A minibinder against a polymerase beta nucleotidyltransferase domain-containing protein

Target, a polymerase beta nucleotidyltransferase domain-containing protein from Bacillota: MKRYRVTQEEYDGIIRRLAEVLAQDSNVIFGYLHGSFNEKDNFGDIDIAIFLKVGSEVNFLRYEVRLEESLRKLFPFPVDVRVLNRAPVSFRYSVLKNGRKLVDKDEGLRVEFEASTLSQYFDFYPFRRLYLKEVLDLEI
Starting binder, 90 residues: MSKRDRYFELYKKLLLRVIKEAEKLEKSGDTSPAKELAFEFLKPMYEIVIELLREVASTEEQKKEADKLAKEFKEKFNRAFNKFKERLKQ

Predicted complex (target, then binder):
């Protein structure tokens, strides 16, 4: 896979342009930049995670493809878009851990999403289950 | 209660759960691989939750409470981790 590098000024400009595009998209409620682009010096693509308006009958896969196509016209780098609404908890957690916010149109929906993701990751992730078993069994 | 007060309480509840797990690690005497994985899980979770809690903290009382809870986690986590490291040397 090809790796890319940008200056700090180019990085800041790309962030600003991404935020503008997402802000103008009426279906996007909030979104994050994640993945290797956060390291501007060595990245394979621009990775974006978005949360779409609840109650729309949008096909998420088709939405991802359409938005990727439009964004790839704006930048000389591959762009990958993923919808968060029904993404696996491990992916949602990785976005919170490693990503940065690009746009936030509804703080309440974003906070509910973030708190729910962290709670689900904490409660049901294999590492927590294994920890409790090993620690509690040894103490008993 | 304001919207931001509710947001603060949501993240505070999560942080209290993280602190409780640090207490359990401190009390455990084992050196199993499961405990090592628990340290690797718990620290990033804390870092995310404290950042989010501080973002929604809007009053000086909420900011002081966030700092108090951060200190409490760090003390318990560091004690647990230091004990774990010492036992590995034995």
């Amino acid at each position: 896979m090809k790796r890319y590098r940008v200056t700090q000024e180019e990085y800041d400009g790309i962030i600003r342009r991404l935020a503008e595009v997402l802000a103008q998209d009426s279906n996007v409620i909030f979104g994050y930049l994640h993945g290797s682009f956060n390291e501007k010096d060595n990245f394979g693509d621009i990775d974006i995670a978005i949360f779409l308006k609840v109650g729309s009958e949008v096909n998420f896969l088709r939405y991802e493809v359409r938005l990727e196509e439009s964004l790839r016209k704006l930048f000389p780098f591959p762009v990958d878009v993923r919808v968060l609404n029904r993404a696996p908890v491990s992916f949602r957690y990785s976005v919170l851990k490693n990503g940065r916010k690009l746009v936030d149109k509804d703080e309440g929906l974003r906070v509910e999403f973030e708190a729910s993701t962290l709670s689900q990751y904490f409660d049901f992730y294999p590492f927590r289950r294994l920890y409790l078993k090993e620690v509690l069994d040894l103490e008993i | 209660m304001s919207k931001r007060d509710r947001y603060f309480e949501l993240y505070k509840k999560l942080l209290l759960r993280v602190i409780k797990e640090a207490e359990k690690l401190e009390k455990s005497g084992d050196t199993s691989p499961a405990k090592e994985l628990a340290f690797e899980f718990l620290k990033p979770m804390y870092e995310i939750v404290i950042e989010l809690l501080r973002e929604v903290a809007s009053t000086e009382e909420q900011k002081k409470e966030a700092d108090k809870l951060a200190k409490e986690f760090k003390e318990k986590f560091n004690r647990a981790f230091n004990k774990f490291k010492e036992r590995l040397k034995q």

Where does the binder sit? It lies on a mostly helical face of the target. The target's E107, G108, V111, E114, A115, L118, S119, F122 and D123 run along the middle, with Y93, L96, K97 and K101 to one side. The target's Y125, F127, L130, Y131, V135 and L136 complete the site.

What does the starting binder put there? Two helices. On the first, Y7, Y11, L14 and L25 supply mostly nonpolar contact, while R4, R17 and E21 form salt bridges with the target's E107, D123 and R128. On the second, L37, A38, F41, M45 and I48 cover target side chains, and E55 pairs with the target's K101.

How far can the answers below be trusted? Structures and outcomes alike are computed, not measured, so real binding could turn out differently.

Is the variant with L to I at position 14 and E to W at position 21 a stronger binder than the starting design? No, it is predicted to be weaker, so the starting design remains the working design. Both positions are on the first helix. I14 still touches the target's A115 and L118 but loses S119. W21 gains the target's L132 and L136 and keeps F122 and R128, but without the salt bridge E21 made to R128. R17 also loses its H-bond to the target's S119. The lost polar pairings may outweigh the added nonpolar contact, though the two swaps can't be separated here.

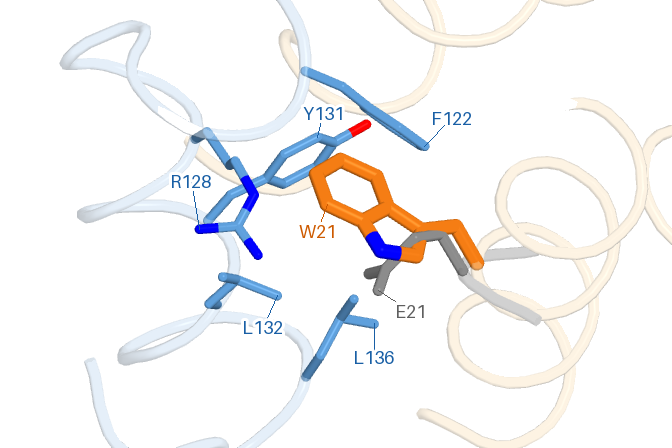
Close-up of E to W at position 21, with the old side chain in gray, the new one in orange, and the target's F122, R128, Y131, L132 and L136 in blue. Here and below, any dashes link polar atoms that lie close in one sampled model; the text counts only contacts that most of the models share.

Could you give a best estimate of whether D to A at position 30 strengthens, weakens or preserves binding to the target? It strengthens binding, by this computed estimate, and A30 is carried forward. Position 30 is in a loop of the binder. D30 hardly meets the target's V135, whereas A30 rests against it. Elsewhere, E21 gains an H-bond to the target's Y131, and K24 reaches L136. A likely reason is that a small nonpolar side chain suits a valine better than a charged one does.

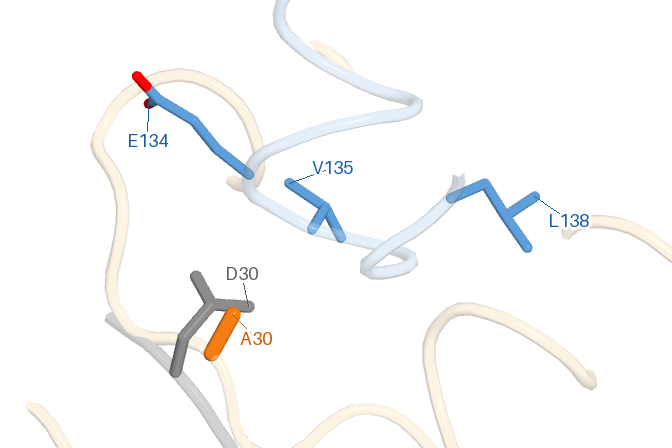
Close-up of D to A at position 30, with the target's E134, V135 and L138.

What does pairing Y to V at position 7 with M to Y at position 45 do to binding? It weakens it by a large margin, according to the prediction, and both swaps are dropped. Y7, on the first helix, touches the target's E107, G108 and V111 and makes an H-bond to the backbone of G108. V7 keeps only V111. On the second helix, Y45 holds the old contacts with the target's Y93, L118 and F122 and adds an H-bond to the backbone of L118. The losses at position 7 are the likelier problem, but this pair alone can't prove it.

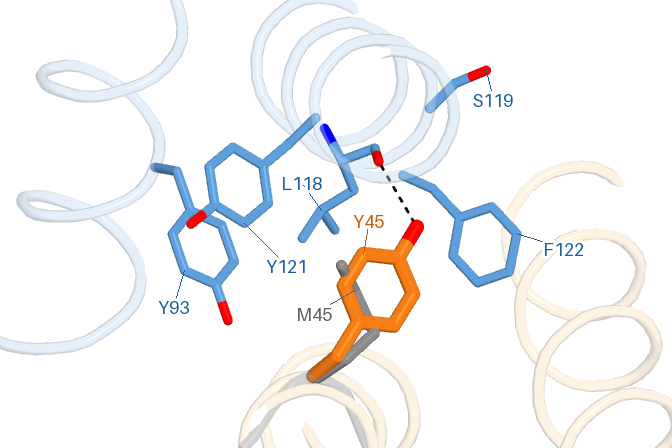
Close-up of M to Y at position 45, with the target's Y93, L118, S119, Y121 and F122.

True or false: Y to D at position 7 strengthens binding to the target. False; binding is predicted to get weaker, and Y7 stays. This swap stands alone, so the result belongs to position 7. D7 touches only the target's V111, giving up E107, G108 and the H-bond to the backbone of G108. A negative charge near the target's own negative E107 is also likely to be unwelcome.

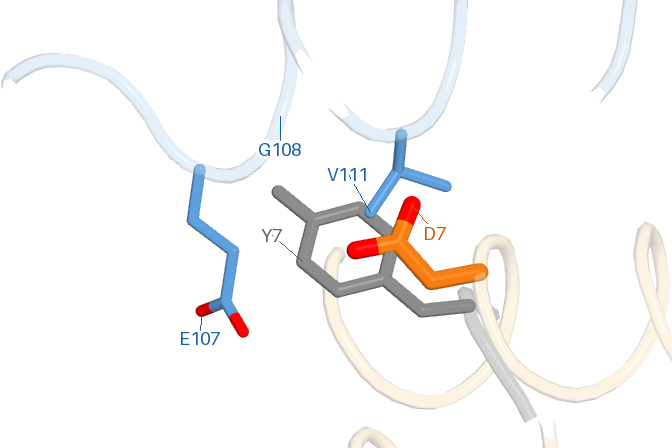
Close-up of Y to D at position 7, with the target's E107, G108 and V111.

Is the M to F variant at position 45 a stronger binder than the working design? No, it is predicted to be equivalent, so M45 stays for now. F45 keeps the target's Y93, L118 and F122 and adds Y121. Meanwhile L14 loses A115 and S119, and V18 loses F122, while E21 regains its salt bridge with R128. These gains and losses may roughly cancel. Either way, a large nonpolar side chain seems to be tolerated here.

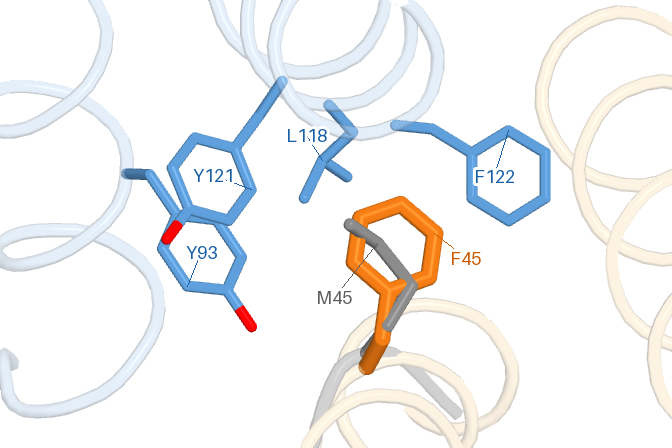
Close-up of M to F at position 45, with the target's Y93, L118, Y121 and F122.

Would P to D at position 44 together with M to F at position 45 strengthen, weaken or preserve binding? The best computed estimate is that it strengthens binding, and both swaps join the working design. The positions are neighbors on the second helix. P44 only touches the target's K97, while D44 keeps that contact and adds a salt bridge. F45 holds the target's Y93, L118 and F122, as M45 did. Since M to F alone made no clear difference, the new pairing of opposite charges is the likelier source of the gain, although P to D is not tested by itself.

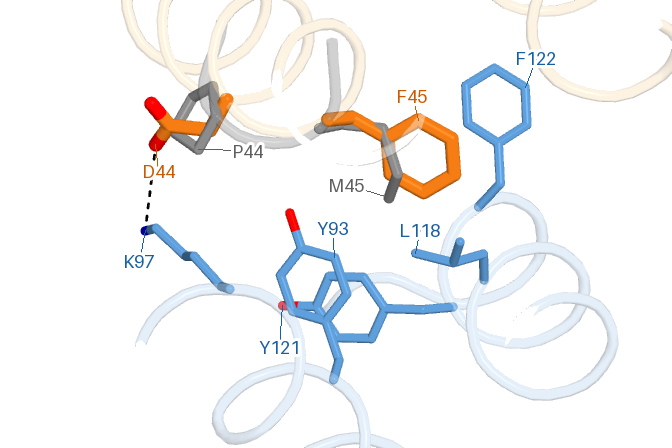
Close-up of P to D at position 44 and M to F at position 45, with the target's Y93, K97, L118, Y121 and F122.

What do L to W at position 25 and I to Y at position 48 do to binding? Together they weaken it, the model predicts, and neither is kept. L25, on the first helix, rests against the target's Y131, but W25 has no lasting contact with the target. On the second helix, Y48 keeps the target's Y93, K97 and L118 and adds H-bonds to E114 and to the backbone of L96 and K97. Even so, the variant ranks lower. The lost contact at position 25 and the thinner contacts of Y11 and L14 with the target may be the cost, but the swaps are not separated.

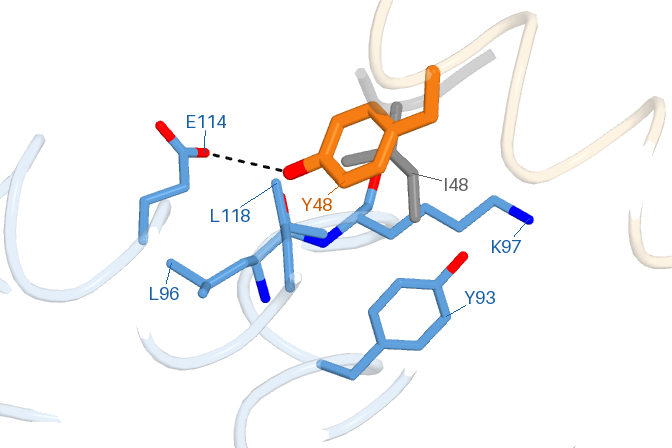
Close-up of I to Y at position 48, with the target's Y93, L96, K97, E114 and L118.

True or false: L to Y at position 52 strengthens binding to the target. False; predicted binding is essentially unchanged, and L52 stays. This position lies further along the second helix, where L52 only grazes the target's E114 and L118. Y52 makes firmer contact with both, yet the prediction does not move. The contacts don't explain why the extra touch counts for so little.

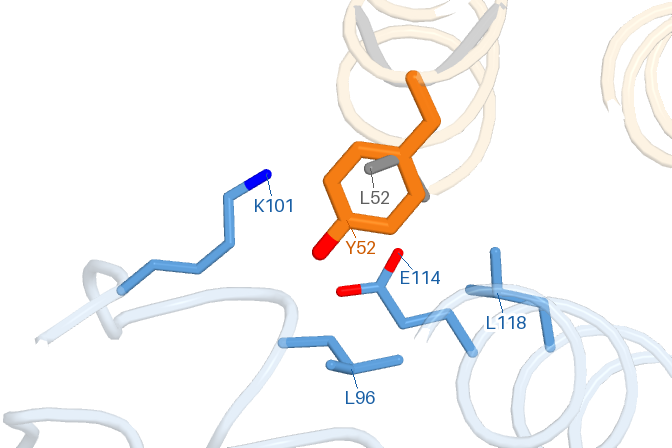
Close-up of L to Y at position 52, with the target's L96, K101, E114 and L118.

Is the variant with Y to F at position 7 and V to I at position 18 a stronger binder than the working design? No, it is predicted to be weaker, and both swaps are set aside. F7 still covers the target's E107, G108 and V111, but it has no hydroxyl group and the H-bond to the backbone of G108 is gone. I18 grazes the target's F122 much as V18 did. The missing H-bond is a plausible reason, though V to I was changed at the same time and L14 also loses the target's A115.

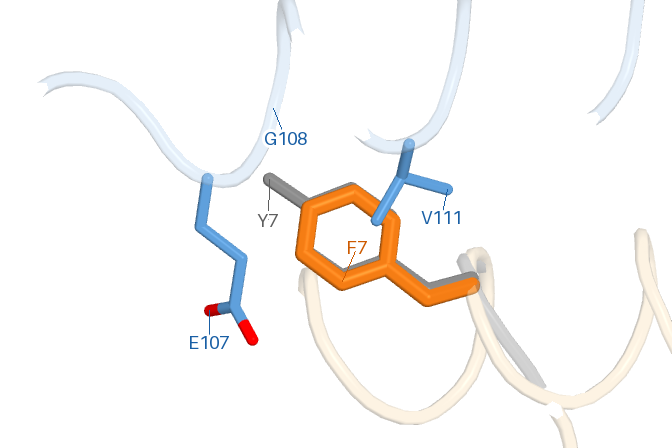
Close-up of Y to F at position 7, with the target's E107, G108 and V111.

Could you estimate whether D to K at position 44 with F to V at position 45 strengthens, weakens or preserves binding? It weakens binding greatly, by this computed estimate, so D44 and F45 remain. K44 still touches the target's K97, but the salt bridge is lost and two positive charges now sit close together. V45 is smaller than F45: it only brushes the target's Y93 and F122 and no longer reaches L118. Both changes look costly, and the variant doesn't show how the damage divides between them.

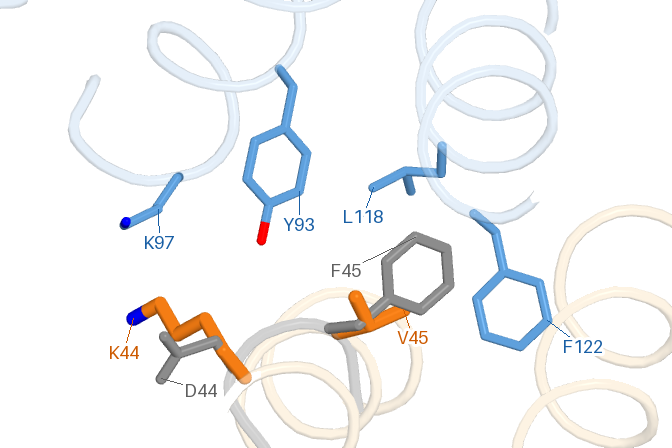
Close-up of D to K at position 44 and F to V at position 45, with the target's Y93, K97, L118 and F122.

What does F to L at position 41 do to binding? It weakens it, according to the prediction, and F41 stays. On the second helix, F41 touches four aromatic residues of the target: Y121, F122, Y125 and F127. L41 keeps only Y125. F45 picks up Y121, but A34 loses the target's L130. Leucine is nonpolar too, so the likely shortfall is the missing aromatic ring and the surface it covers.

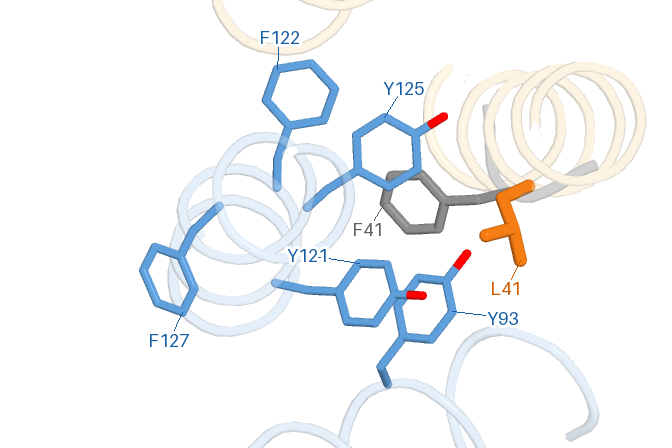
Close-up of F to L at position 41, with the target's Y93, Y121, F122, Y125 and F127.

True or false: F to Y at position 41 combined with E to D at position 55 strengthens binding to the target. False; binding is predicted to get weaker, and the working design is unchanged. Y41 touches the same four target aromatics as F41, and D55 keeps the salt bridge that E55 makes with the target's K101. The listed contacts therefore don't explain the drop. The added hydroxyl group at position 41 or the shorter acid at position 55 could matter, but neither is isolated.

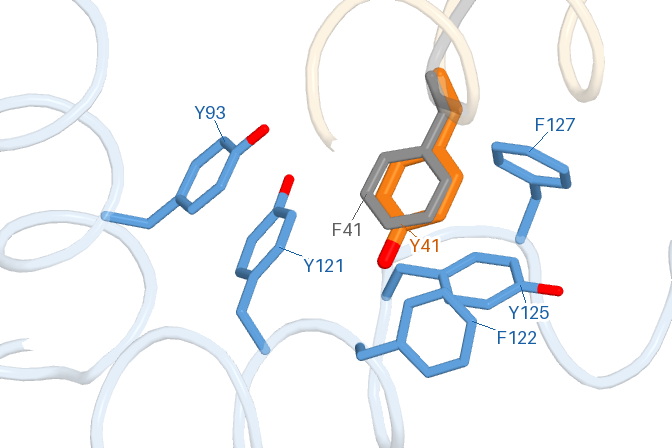
Close-up of F to Y at position 41, with the target's Y93, Y121, F122, Y125 and F127.

Is the variant with L to Y at position 14 and L to N at position 37 a stronger binder than the working design? No, it is predicted to be much weaker, and both leucines stay. L14, on the first helix, touches the target's A115, L118 and S119, but Y14 keeps only S119. N37, on the second helix, still meets the target's F127, though with a polar side chain in place of a nonpolar one. Nearby, Y11 loses A115, E21 loses Y131 and I48 loses L118. The bulkier Y14 may fit poorly, but the two swaps share the result.

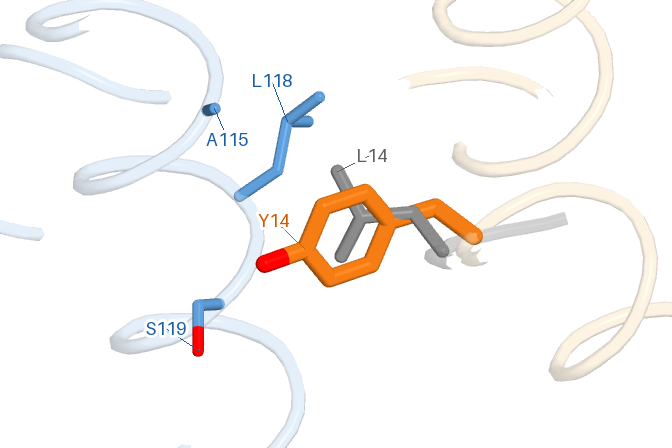
Close-up of L to Y at position 14, with the target's A115, L118 and S119.

Does F to T at position 45 strengthen, weaken or preserve binding? It weakens binding, by the model's best estimate, and F45 is kept. T45 makes an H-bond to the target's Y93 and still touches F122, but its contact with L118 is gone. I48 gains the target's L96, which doesn't rescue the prediction. A small, partly polar side chain probably covers too little of this nonpolar patch, and here the swap is tested alone.

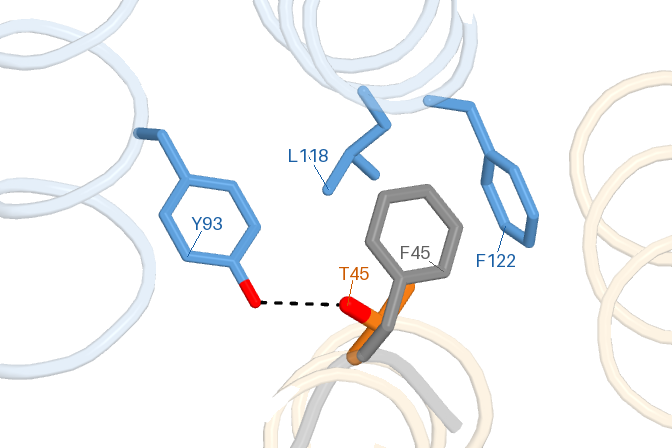
Close-up of F to T at position 45, with the target's Y93, L118 and F122.

What does E to R at position 55 do to binding? It weakens it, the prediction says, and E55 stays. Near the far end of the second helix's contacts, E55 forms a salt bridge with the target's K101. R55 has no lasting contact with the target. The simple reading is that a positive side chain can't pair with a positive lysine and is likely to be repelled by it.

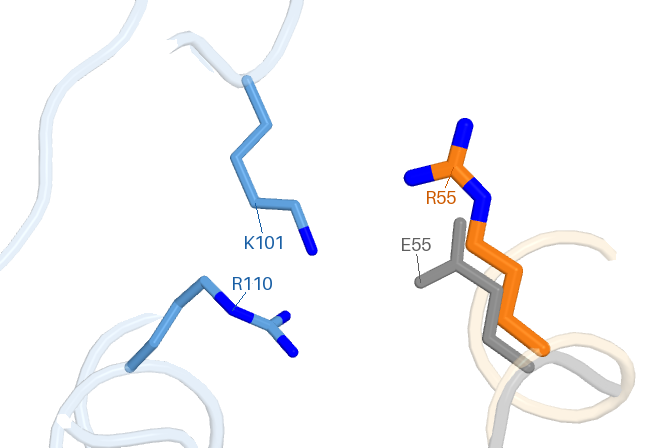
Close-up of E to R at position 55, with the target's K101 and R110.

True or false: Y to L at position 7 strengthens binding to the target. False; binding is predicted to get weaker, and Y7 stays. L7 still touches the target's E107, G108 and V111, and Y11 gains contact with E114. What goes missing is the H-bond to the backbone of G108, which leucine's nonpolar side chain cannot make. That loss is the likely reason, and no other swap clouds it.

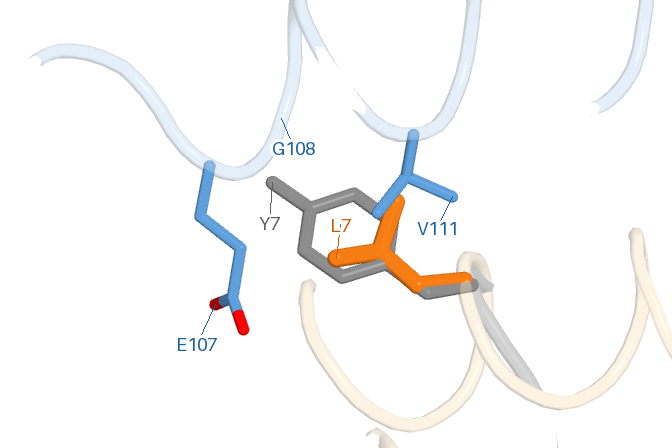
Close-up of Y to L at position 7, with the target's E107, G108 and V111.

Is the variant with L to F at positions 10 and 52 a stronger binder than the working design? No, it is predicted to be weaker, and both leucines stay. F10, on the first helix, only grazes the target's V111 and A115, just as L10 did. F52, on the second, makes firmer contact with the target's E114 and L118 and adds L96. L14, however, loses A115. The larger rings may disturb the fit nearby, but the contacts don't settle it, nor do they say which swap matters more.

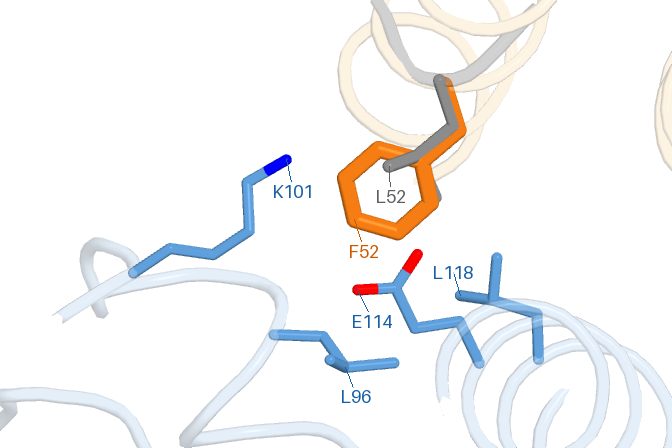
Close-up of L to F at position 52, with the target's L96, K101, E114 and L118.

Which design comes out on top? It is the one carrying D to A at position 30, P to D at position 44 and M to F at position 45, and it is predicted to bind better than the starting binder.

Best design: MSKRDRYFELYKKLLLRVIKEAEKLEKSGATSPAKELAFEFLKDFYEIVIELLREVASTEEQKKEADKLAKEFKEKFNRAFNKFKERLKQ

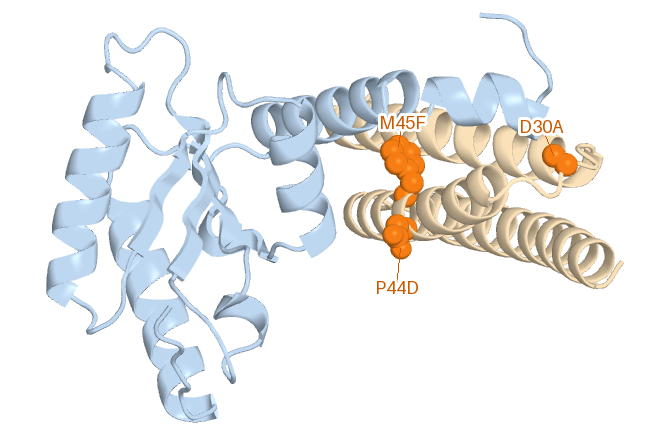
The whole final complex, with the target in pale blue, the binder in pale orange, and the side chains that differ from the start shown as orange spheres.

So what does this target want from a binder? The predictions favor a tyrosine at position 7, which both covers the target's E107, G108 and V111 and makes an H-bond to the backbone of G108. V, D, F and L all rank lower there, although V and F were each tested alongside another swap.

What belongs in the middle of the second helix? The predictions favor large nonpolar side chains. F41 suits the target's cluster of Y121, F122, Y125 and F127, and leucine falls short. Tyrosine also ranks lower, but only in a pair. At position 45, M and F look interchangeable when tested alone, while T is worse and V fares badly alongside a second swap.

Where do charges help? Next to the target's lysines, the predictions favor acids: E55 for K101 and, with less certainty, D44 for K97. Arginine at position 55 is best avoided, and lysine at position 44 probably is too. In the loop, a small nonpolar A30 beside the target's V135 is favored over an aspartate.

What else should be left alone? The leucines at positions 14, 25 and 37 are reasonable to keep, though their replacements were tested only in pairs. Position 52 seems to offer little: more contact there brings no predicted gain. That is a useful caution in general, since added contacts don't make up for a lost key H-bond, salt bridge or well-filled nonpolar patch in these predictions.